Mutating an antibody Fv against a Rotaria homeobox protein

The target was a homeobox domain-containing protein from Rotaria: MVHEDFIWQFFAERAAQFVQVEKNFTNEQIQYLRQYYTTNKCPGIDEIEEIANHLNINGIIYQINLLNWFCGALIAELAVEQRRYEAKITAA

The starting Fv, with VH and VL each numbered sequentially, was: VH: QVQLVQSGAEVKKPGSSVKVSCKASGGSFLLTAIGWVRQAPGQGLEWMGVITPIYGNADYPQRFQGRVTITADESTATAYMELRSLRSDDTAVYYCARRNNFYVFFSPLHYWGQGTLVTVSS VL: DIQMTQSPSSLSASVGDRVTITCRASDMVFSALNWYQHKPGEAPKLLIYSASKLHTGVPSRFSGSGSGTDFTLTINNLQPEDFATYYCQQNLFPTASFGGGTKVEIK

In silico complex, binder last:
């Protein structure tokens, strides 16, 4: 229960950040990121540098934006999984 | 190439405290998380907590809350773990370990320091 | 705190065997489950992350499966270098926790 409340607060905070972060990318860049996400949902800093090179962007601000983008995409997916788990647990 | 280099072994008396350092090189310090894990003789791995330098906060498991403090110095890319009120059962090898992004979520501990033996004896 | 129950605590096996280690979380961890190999005198080594993803350089005889609360590490064709202690770890924010470990010993 305490864990559940913390999880939903965490999801809400990251969803707000995710909307803000996507404004920093072009539609073409977002298309690339969505495609990348299907193969690697949690890139580390080394993979982020590879993605940044592909998108021809640099600087720590863009690296932060990329990490936050992948976190937001994953959190949106996991919010659905959490609702399914809760429904399963509460069903008799 | 990411490297984590820890401070040297220490011998401490009960009731004192120890502060172990973990210097990171070969990557962004701000975009990672530094965790601390220990192993007492004959025991398994025990999670002690984590710091996320970009947010400046640390999180601890309940059993260490109040006894452990984890900090980071961004200017030297160094994390610290301080354990207070030492007891003989705090004798262990203490590891720092790094996640490759600042999210606690799904990111494993990719890089590990060499370990620091802390011996607590009278 | 999420508790991780790892089973068995130890096992004896021969080179060439297939071994299976299980890990159960006390609450939902999705796929935030990692496996580590630990040998005396060395730092732990990452094997599997995100429940089933093989870390770079890890032999394909290692595999992980599961999601939610029940997870399995499988070692096929056990090799001499695989005799070690294996740990699962959940790291769902904000805390992490390790299972109790499984010592794999030569028979």
């Amino acid at each position: 229960m305490v864990h559940e409340d913390f999880i939903w607060q965490f999801f809400a905070e990251r969803a707000a950040q995710f909307v803000q972060v996507e404004k920093n990318f072009t539609n073409e860049q977002i298309q690339y990121l969505r495609q990348y996400y299907t193969t690697n949902k949690c890139p580390g800093i080394d993979e982020i540098e590879e993605i940044a090179n592909h998108l021809n962007i640099n600087g720590i601000i863009y690296q932060i934006n990329l990490l936050n983008w992948f976190c937001g995409a994953l959190i949106a997916e996991l919010a659905v999984e959490q609702r399914r788990y809760e429904a399963k647990i509460t069903a008799a | 190439q990411v490297q984590l280099v820890q401070s040297g072994a220490e011998v401490k008396k009960p009731g004192s405290s120890v502060k172990v350092s973990c210097k990171a090189s070969g990557g962004s310090f701000l975009l990672t998380a530094i965790g601390w894990v220990r192993q007492a003789p004959g025991q398994g791995l025990e999670w002690m907590g984590v710091i996320t330098p970009i947010y400046g906060n640390a999180d601890y498991p309940q059993r260490f809350q109040g006894r452990v403090t984890i900090t980071a110095d961004e200017s030297t890319a160094t994390a610290y773990m301080e354990l207070r009120s030492l007891r003989s059962d705090d004798t262990a090898v203490y590891y720092c370990a790094r996640r490759n992004n600042f999210y606690v979520f799904f990111s494993p501990l990719h890089y590990w320091g060499q370990g620091t033996l802390v011996t607590v004896s009278s | 705190d999420i508790q991780m129950t790892q089973s068995p605590s130890s096992l004896s096996a021969s080179v060439g065997d297939r071994v299976t280690i299980t890990c159960r979380a006390s609450d939902m961890v999705f796929s935030a489950l990692n496996w580590y190999q630990h040998k005396p005198g060395e730092a732990p080594k990452l094997l599997i992350y995100s429940a089933s993803k093989l870390h770079t350089g890890v032999p394909s005889r290692f595999s992980g499966s599961g999601s939610g609360t029940d997870f399995t590490l499988t070692i096929n064709n056990l090799q001499p270098e695989d005799f070690a202690t294996y740990y699962c770890q959940q790291n769902l924010f904000p805390t992490a926790s390790f299972g109790g470990g499984t010592k794999v010993e030569i028979k």

All structures and changes in binding described here were computed by a model, not measured.

Trial 1. VH F102S/Y111F changed two CDR-H3 residues: Phe102, which lay against target Leu67 and Asn68, and Tyr111, which had no consistent contact. The pair was expected to hurt binding. The model could not place the variant reliably on the target, possibly because a small, polar serine was a poor cover for target Leu67.

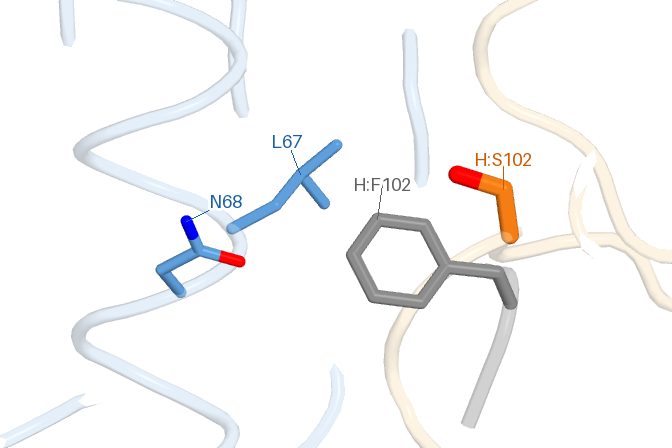
VH F102S beside target Leu67 and Asn68, with the old side chain gray, the new one orange and target residues blue. These views use one predicted model apiece and draw its polar contacts as dashes; the discussion ignores those that don't recur across predictions.

Trial 2. VH Y103F/F106Y removed one hydroxyl from CDR-H3 and added another. Tyr103 had hydrogen-bonded to target Leu67 and Asn68 and touched Cys71, while VH Phe106 met target Cys42, Leu74 and Leu78. By the model, the variant was far more likely to bind, and it became the parent sequence. VH Phe103 settled among target Cys42, Leu67, Phe70, Cys71 and Leu74. VH Tyr106 kept target Cys42 and Leu74, and VL Leu92 picked up target Leu78. A ring without a hydroxyl may have suited this nonpolar patch better, though neither mutation was tested alone.

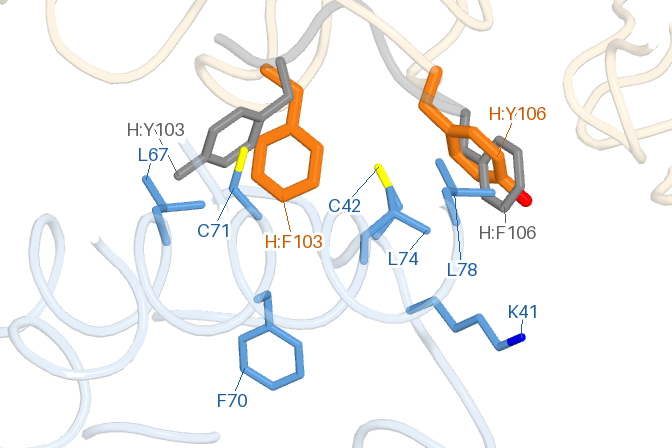
VH Y103F/F106Y with target Cys42, Leu67, Phe70, Cys71, Leu74 and Leu78.

Trial 3. VH N100H/S107R replaced Asn100, whose backbone hydrogen-bonded to that of target Ile45, and VH Ser107, which only grazed target Cys42. Predicted binding suffered badly. The arginine bonded to the backbone of target Cys42, but the histidine lost the bond to target Ile45, and contacts with target Ile64 and Phe70 disappeared elsewhere. The larger side chains may have displaced the loop.

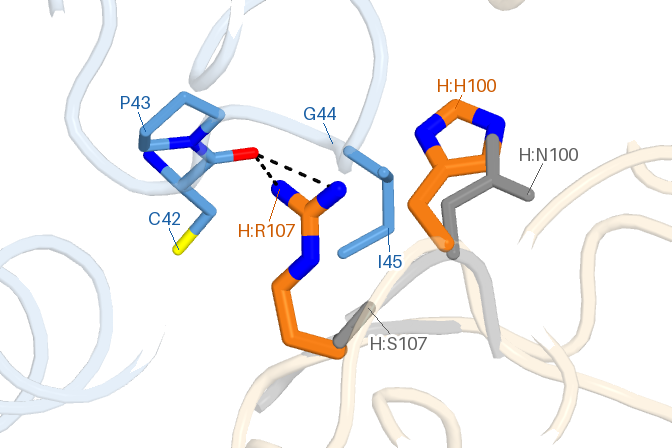
VH N100H/S107R with target Cys42, Pro43, Gly44 and Ile45.

Trial 4. VH F102A/F103D exchanged adjacent rings, the first resting on target Ile64, Leu67 and Asn68, the second in the patch around target Phe70 and Cys71. The model found binding far less likely and gave no dependable arrangement of the complex. Lost hydrophobic surface and the cost of burying a carboxylate were both plausible causes.

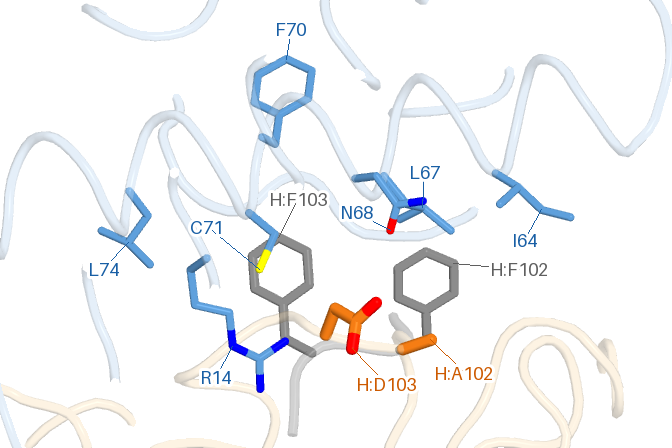
VH F102A/F103D with target Ile64, Leu67, Asn68, Phe70, Cys71 and Leu74.

Trial 5. VH I54S/F102Y made two side chains more polar. Ile54 in CDR-H2 had touched target Ile64, as had VH Phe102, which also met target Leu67 and Asn68. These mutations were expected to hurt greatly. The serine still reached target Ile64, and the tyrosine hydrogen-bonded to target Asn68 and the Ile64 backbone. Polar groups must shed water to enter an interface, and the new bonds perhaps did not repay that cost.

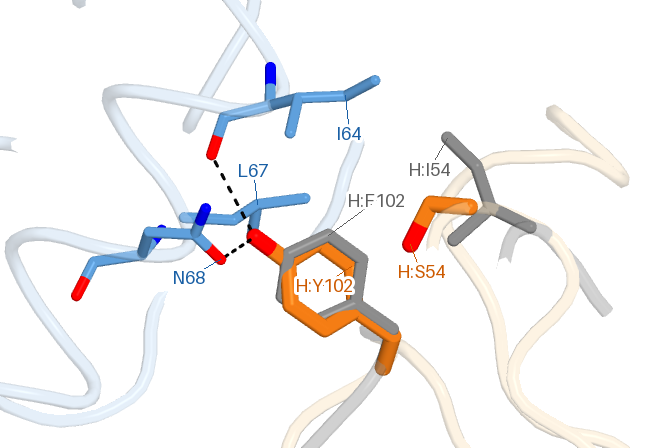
VH I54S/F102Y with target Ile64, Leu67 and Asn68.

Trial 6. VH F102P/VL F30Y altered the ring over target Ile64, Leu67 and Asn68, along with a CDR-L1 ring against target Glu81 and Gln82. Binding became much less likely, by the model. No trustworthy complex emerged, so the new contacts were unknown. Proline restricts the backbone and might have distorted CDR-H3, but the tyrosine could also have contributed.

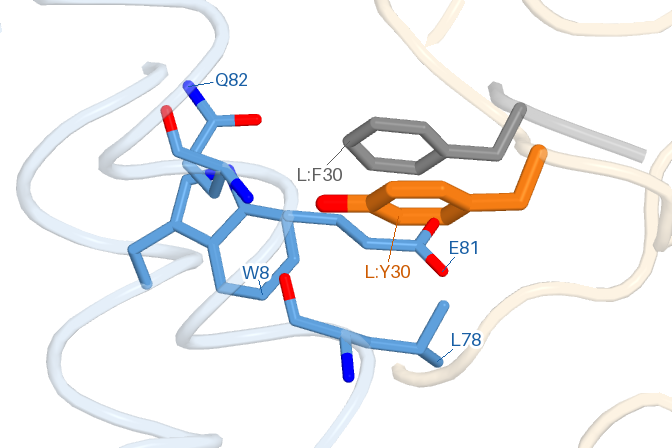
VL F30Y, laid onto the parent's pose, with target Trp8, Leu78, Glu81 and Gln82.

Trial 7. VH N100F/F103L put a ring at the backbone link to target Ile45 and took one from the patch of target Cys42, Leu67, Phe70, Cys71 and Leu74. The model judged the variant less likely to bind. VH Phe100 leaned on target Gly44 without the backbone bond, and VH Leu103 retained only target Cys71. Either loss could have outweighed the contacts gained by neighboring residues.

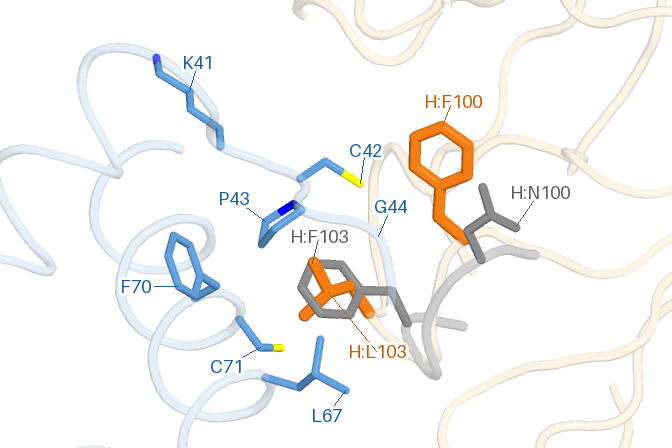
VH N100F/F103L with target Cys42, Gly44, Leu67, Phe70 and Cys71.

Trial 8. VH R99G/VL D27N removed two charges. VH Arg99 had no stable partner on the target, and VL Asp27 sat near the similarly charged target Glu4. The combination was expected to help and was carried into the parent sequence. Neither new residue held a steady contact, but VH Tyr106 gained target Leu78 and VL Phe93 gained target Phe10. The benefit may have come indirectly, through loop adjustment; whether easing charge repulsion mattered was unclear.

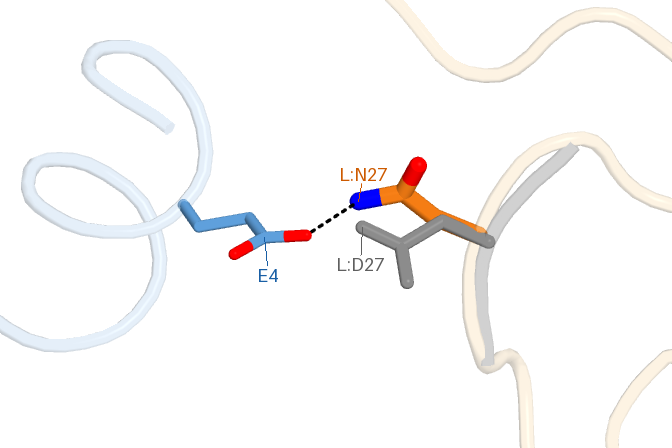
VL D27N with target Glu4.

Trial 9. VH F102W/S107Y enlarged the ring on target Leu67 and Asn68 and the serine at the edge of target Cys42. The modelled likelihood of binding dropped sharply. Tryptophan kept the same partners, and tyrosine bonded to the backbone of target Cys42 and Pro43. However, VH Phe103 lost target Cys42 and Leu74, and VH Leu31 lost target Leu67, suggesting that the added bulk crowded out existing packing.

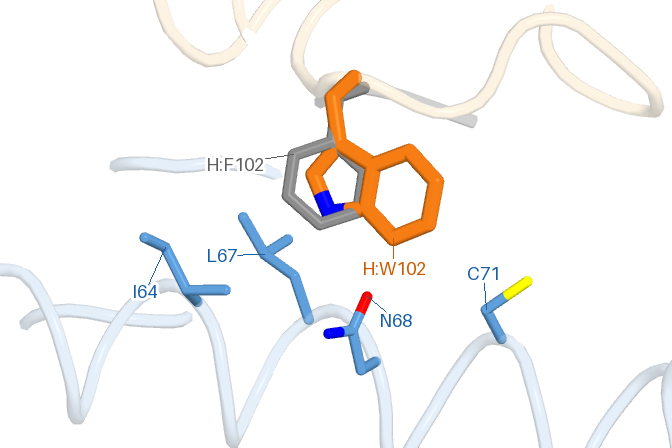
VH F102W with target Ile64, Leu67, Asn68 and Cys71.

Trial 10. VH F102L/Y106K replaced one ring against target Leu67 and Asn68 and another against target Cys42, Leu74 and Leu78. This variant was far less likely to bind, according to the model, which left its placement uncertain. A charged lysine probably fitted poorly beside the target's leucines, although its effect could not be separated from that of VH Leu102.

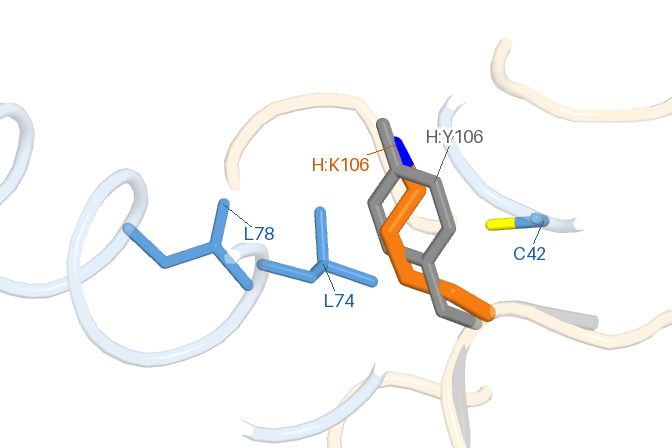
VH Y106K with target Cys42, Leu74 and Leu78.

Trial 11. VL L92W/F93Y changed CDR-L3, where the leucine had touched target Phe11 and Leu78 and the phenylalanine target Ile7 and Phe10. Considerable harm to binding was predicted. VL Trp92 kept target Leu78 and hydrogen-bonded to target Gln82, while VL Tyr93 kept only target Ile7. Each position had lost an aromatic partner, for which the hydrogen bond apparently did not compensate.

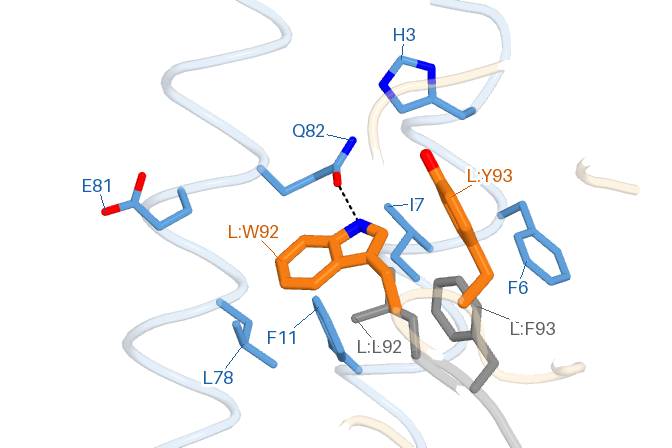
VL L92W/F93Y with target Phe6, Ile7, Phe11, Leu78 and Gln82.

Trial 12. VH Y55F/F103I altered a CDR-H2 tyrosine that hydrogen-bonded to target Asn68 and the ring among target Cys42, Leu67, Phe70, Cys71 and Leu74. The mutations were expected to hinder binding. VH Phe55 made no lasting contact, and VH Ile103 no longer reached target Leu67 or Leu74. Like leucine before it, isoleucine seemed to fill this patch less well, though the missing hydrogen bond offered another explanation.

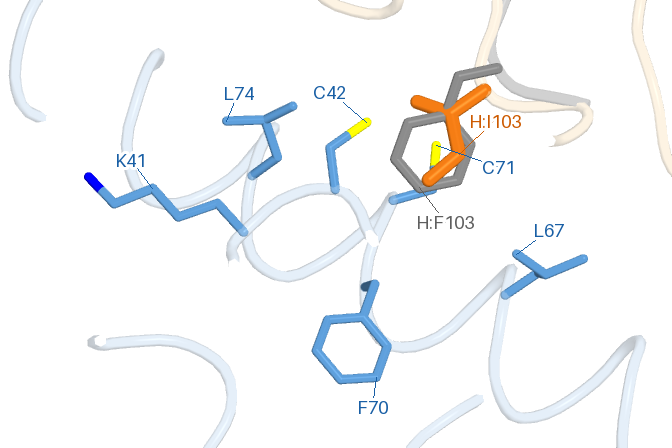
VH F103I with target Cys42, Leu67, Phe70, Cys71 and Leu74.

Trial 13. VL F30L/F93I made two aromatic residues aliphatic. The first had lain against target Leu78, Glu81 and Gln82, the second against target Ile7 and Phe10. The model saw binding as about equally likely, and the parent sequence stayed. VL Leu30 held target Leu78 and Glu81, while VL Ile93 kept its partners and added target Phe6. Nonpolar side chains without rings thus appeared adequate here.

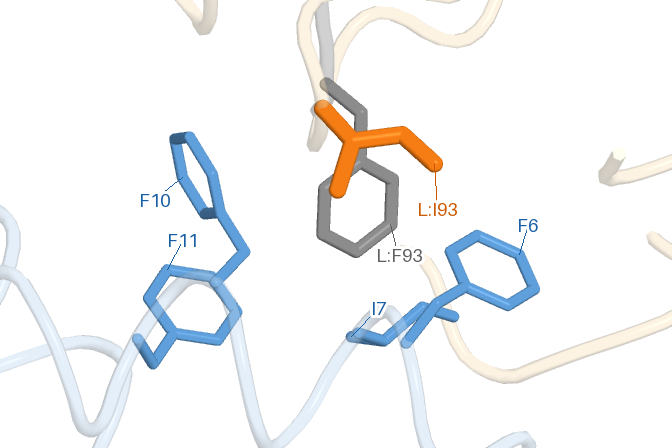
VL F93I with target Phe6, Ile7, Phe10 and Phe11.

Trial 14. VH N101D/F102D introduced neighboring negative charges where the asparagine had bonded to the backbone of target Pro43 and the ring had covered target Leu67 and Asn68. The pair was expected to hurt severely, and no reliable bound structure was found. A charged aspartate side chain cannot donate a hydrogen bond to a backbone carbonyl, and nearby target Asp46 and Glu47 may have added repulsion.

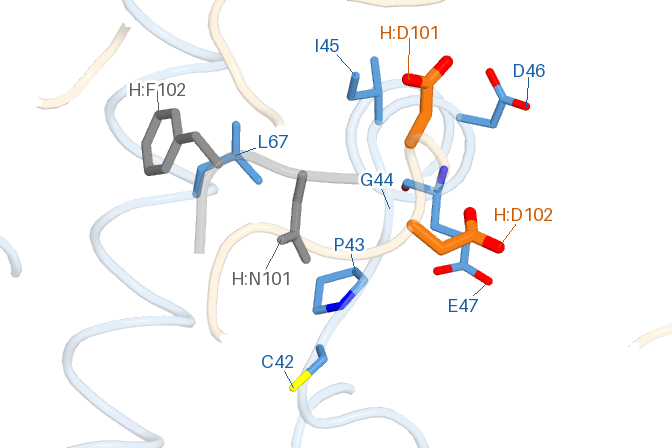
VH N101D/F102D, laid onto the parent's pose, with target Pro43, Asp46, Glu47 and Leu67.

Trial 15. VH F102I/VL P94S replaced the ring on target Leu67 and Asn68 and a CDR-L3 proline on target Phe10. More likely to bind by the model, this variant became the parent sequence. VH Ile102 kept target Leu67, and VL Ser94 had no persistent contact. VH Phe103 traded target Cys42 for Arg14 and Asn68, while VH Leu31 traded target Ile45 and Leu67 for Ile60. A compact hydrophobe in VH or a freer backbone in VL could have let the interface resettle.

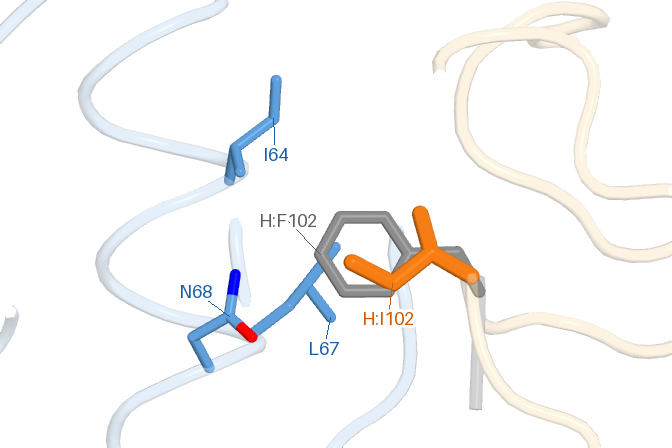
VH F102I with target Ile64, Leu67 and Asn68.

Trial 16. VH Y106N/VL F93I changed the tyrosine against target Cys42, Leu74 and Leu78 and the phenylalanine against target Phe6 and Phe10. The predicted chance of binding fell steeply. VL Ile93 preserved those partners, whereas VH Asn106 merely brushed target Cys42, Cys71 and Leu74. Since trial 13 had tolerated VL F93I, loss of the tyrosine was the likelier cause, though it was not isolated.

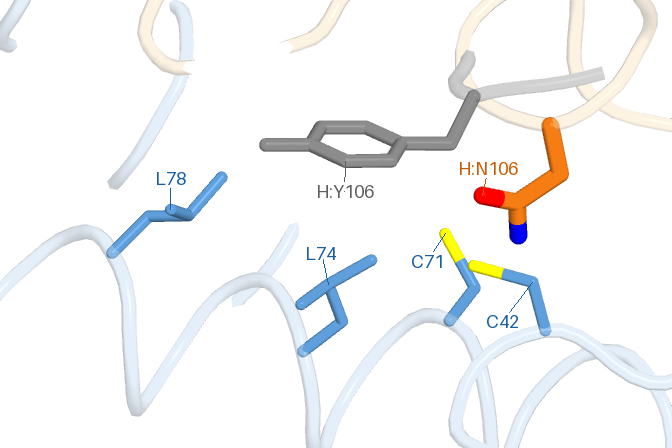
VH Y106N with target Cys42, Cys71, Leu74 and Leu78.

Trial 17. VL N27D/M28H restored the original aspartate at a position now touching target His3 and replaced a methionine that skimmed target Ile7 and Gln82. Together they were expected to help, and both entered the parent sequence. VL Asp27 stayed on target His3, and VL His28 formed a backbone hydrogen bond with that residue and a further bond with target Gln82. VL Ile2 and Phe93 also reached target His3. These links plausibly secured the edge of the interface, and the charge removed in trial 8 appeared acceptable here.

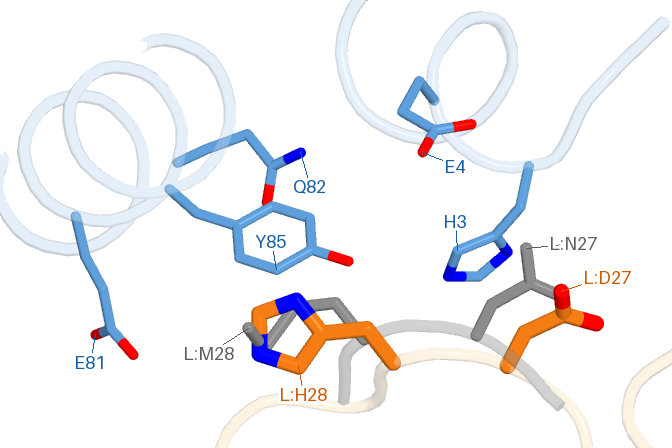
VL N27D/M28H with target His3, Glu4, Glu81, Gln82 and Tyr85.

Trial 18. VH Y106G/VL F93A removed the ring on target Cys42, Leu74 and Leu78 and the ring on target His3, Phe6, Ile7 and Phe10. The model rated binding far less likely and could not settle on a complex. Glycine and alanine were presumably too small to cover either surface.

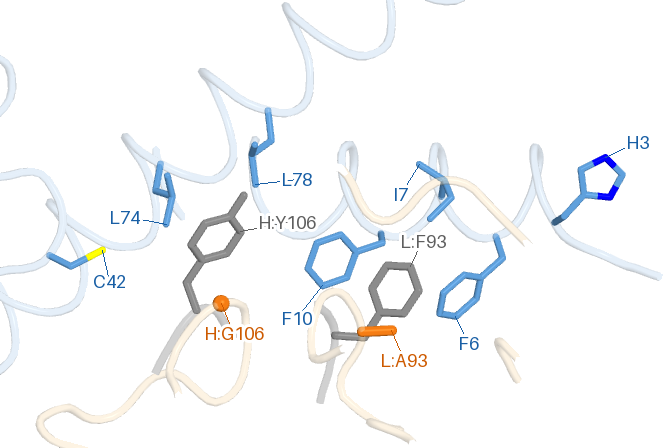
VH Y106G/VL F93A with target His3, Phe6, Ile7, Phe10, Cys42, Leu74 and Leu78.

The best design came from trial 17 and carried VH R99G/F102I/Y103F/F106Y and VL M28H/P94S. Its interface was confidently predicted, and by the model it was far more likely to bind than the starting Fv. Its sequence was: VH: QVQLVQSGAEVKKPGSSVKVSCKASGGSFLLTAIGWVRQAPGQGLEWMGVITPIYGNADYPQRFQGRVTITADESTATAYMELRSLRSDDTAVYYCARGNNIFVFYSPLHYWGQGTLVTVSS VL: DIQMTQSPSSLSASVGDRVTITCRASDHVFSALNWYQHKPGEAPKLLIYSASKLHTGVPSRFSGSGSGTDFTLTINNLQPEDFATYYCQQNLFSTASFGGGTKVEIK

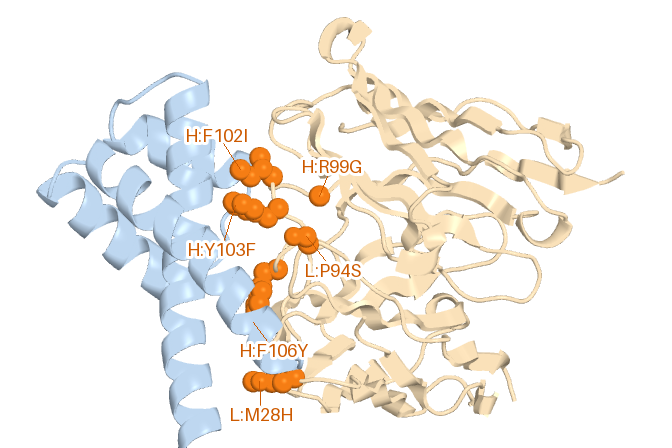
The final complex, with the target pale blue, the binder pale orange and side chains that differ from the start as orange spheres.

Overall, the predictions favored a hydrophobic CDR-H3 against the target's helices: VH Ile102 on target Leu67, VH Phe103 on target Asn68 and Cys71, and VH Tyr106 on target Cys42, Leu74 and Leu78. Rings were preferred at VH 103 and 106, and isoleucine or phenylalanine at VH 102. VH Phe105 added packing around target Phe10 and Ile75, as did VH Leu30 and Leu31 around target Ile60, although these were never varied. VL 30 and 93 suited sizable nonpolar side chains, facing target Leu78 and Phe10 respectively. The favored polar links joined the backbones of VH Asn100 and target Ile45, and tied VL His28 to target His3 and Gln82.

Because mutations came in pairs, these preferences remained inferences. The predictions argued against charged or very small residues at VH 102, 103 and 106, extra bulk at VH 100 and 107, and new hydrogen bonds gained at the expense of hydrophobic packing.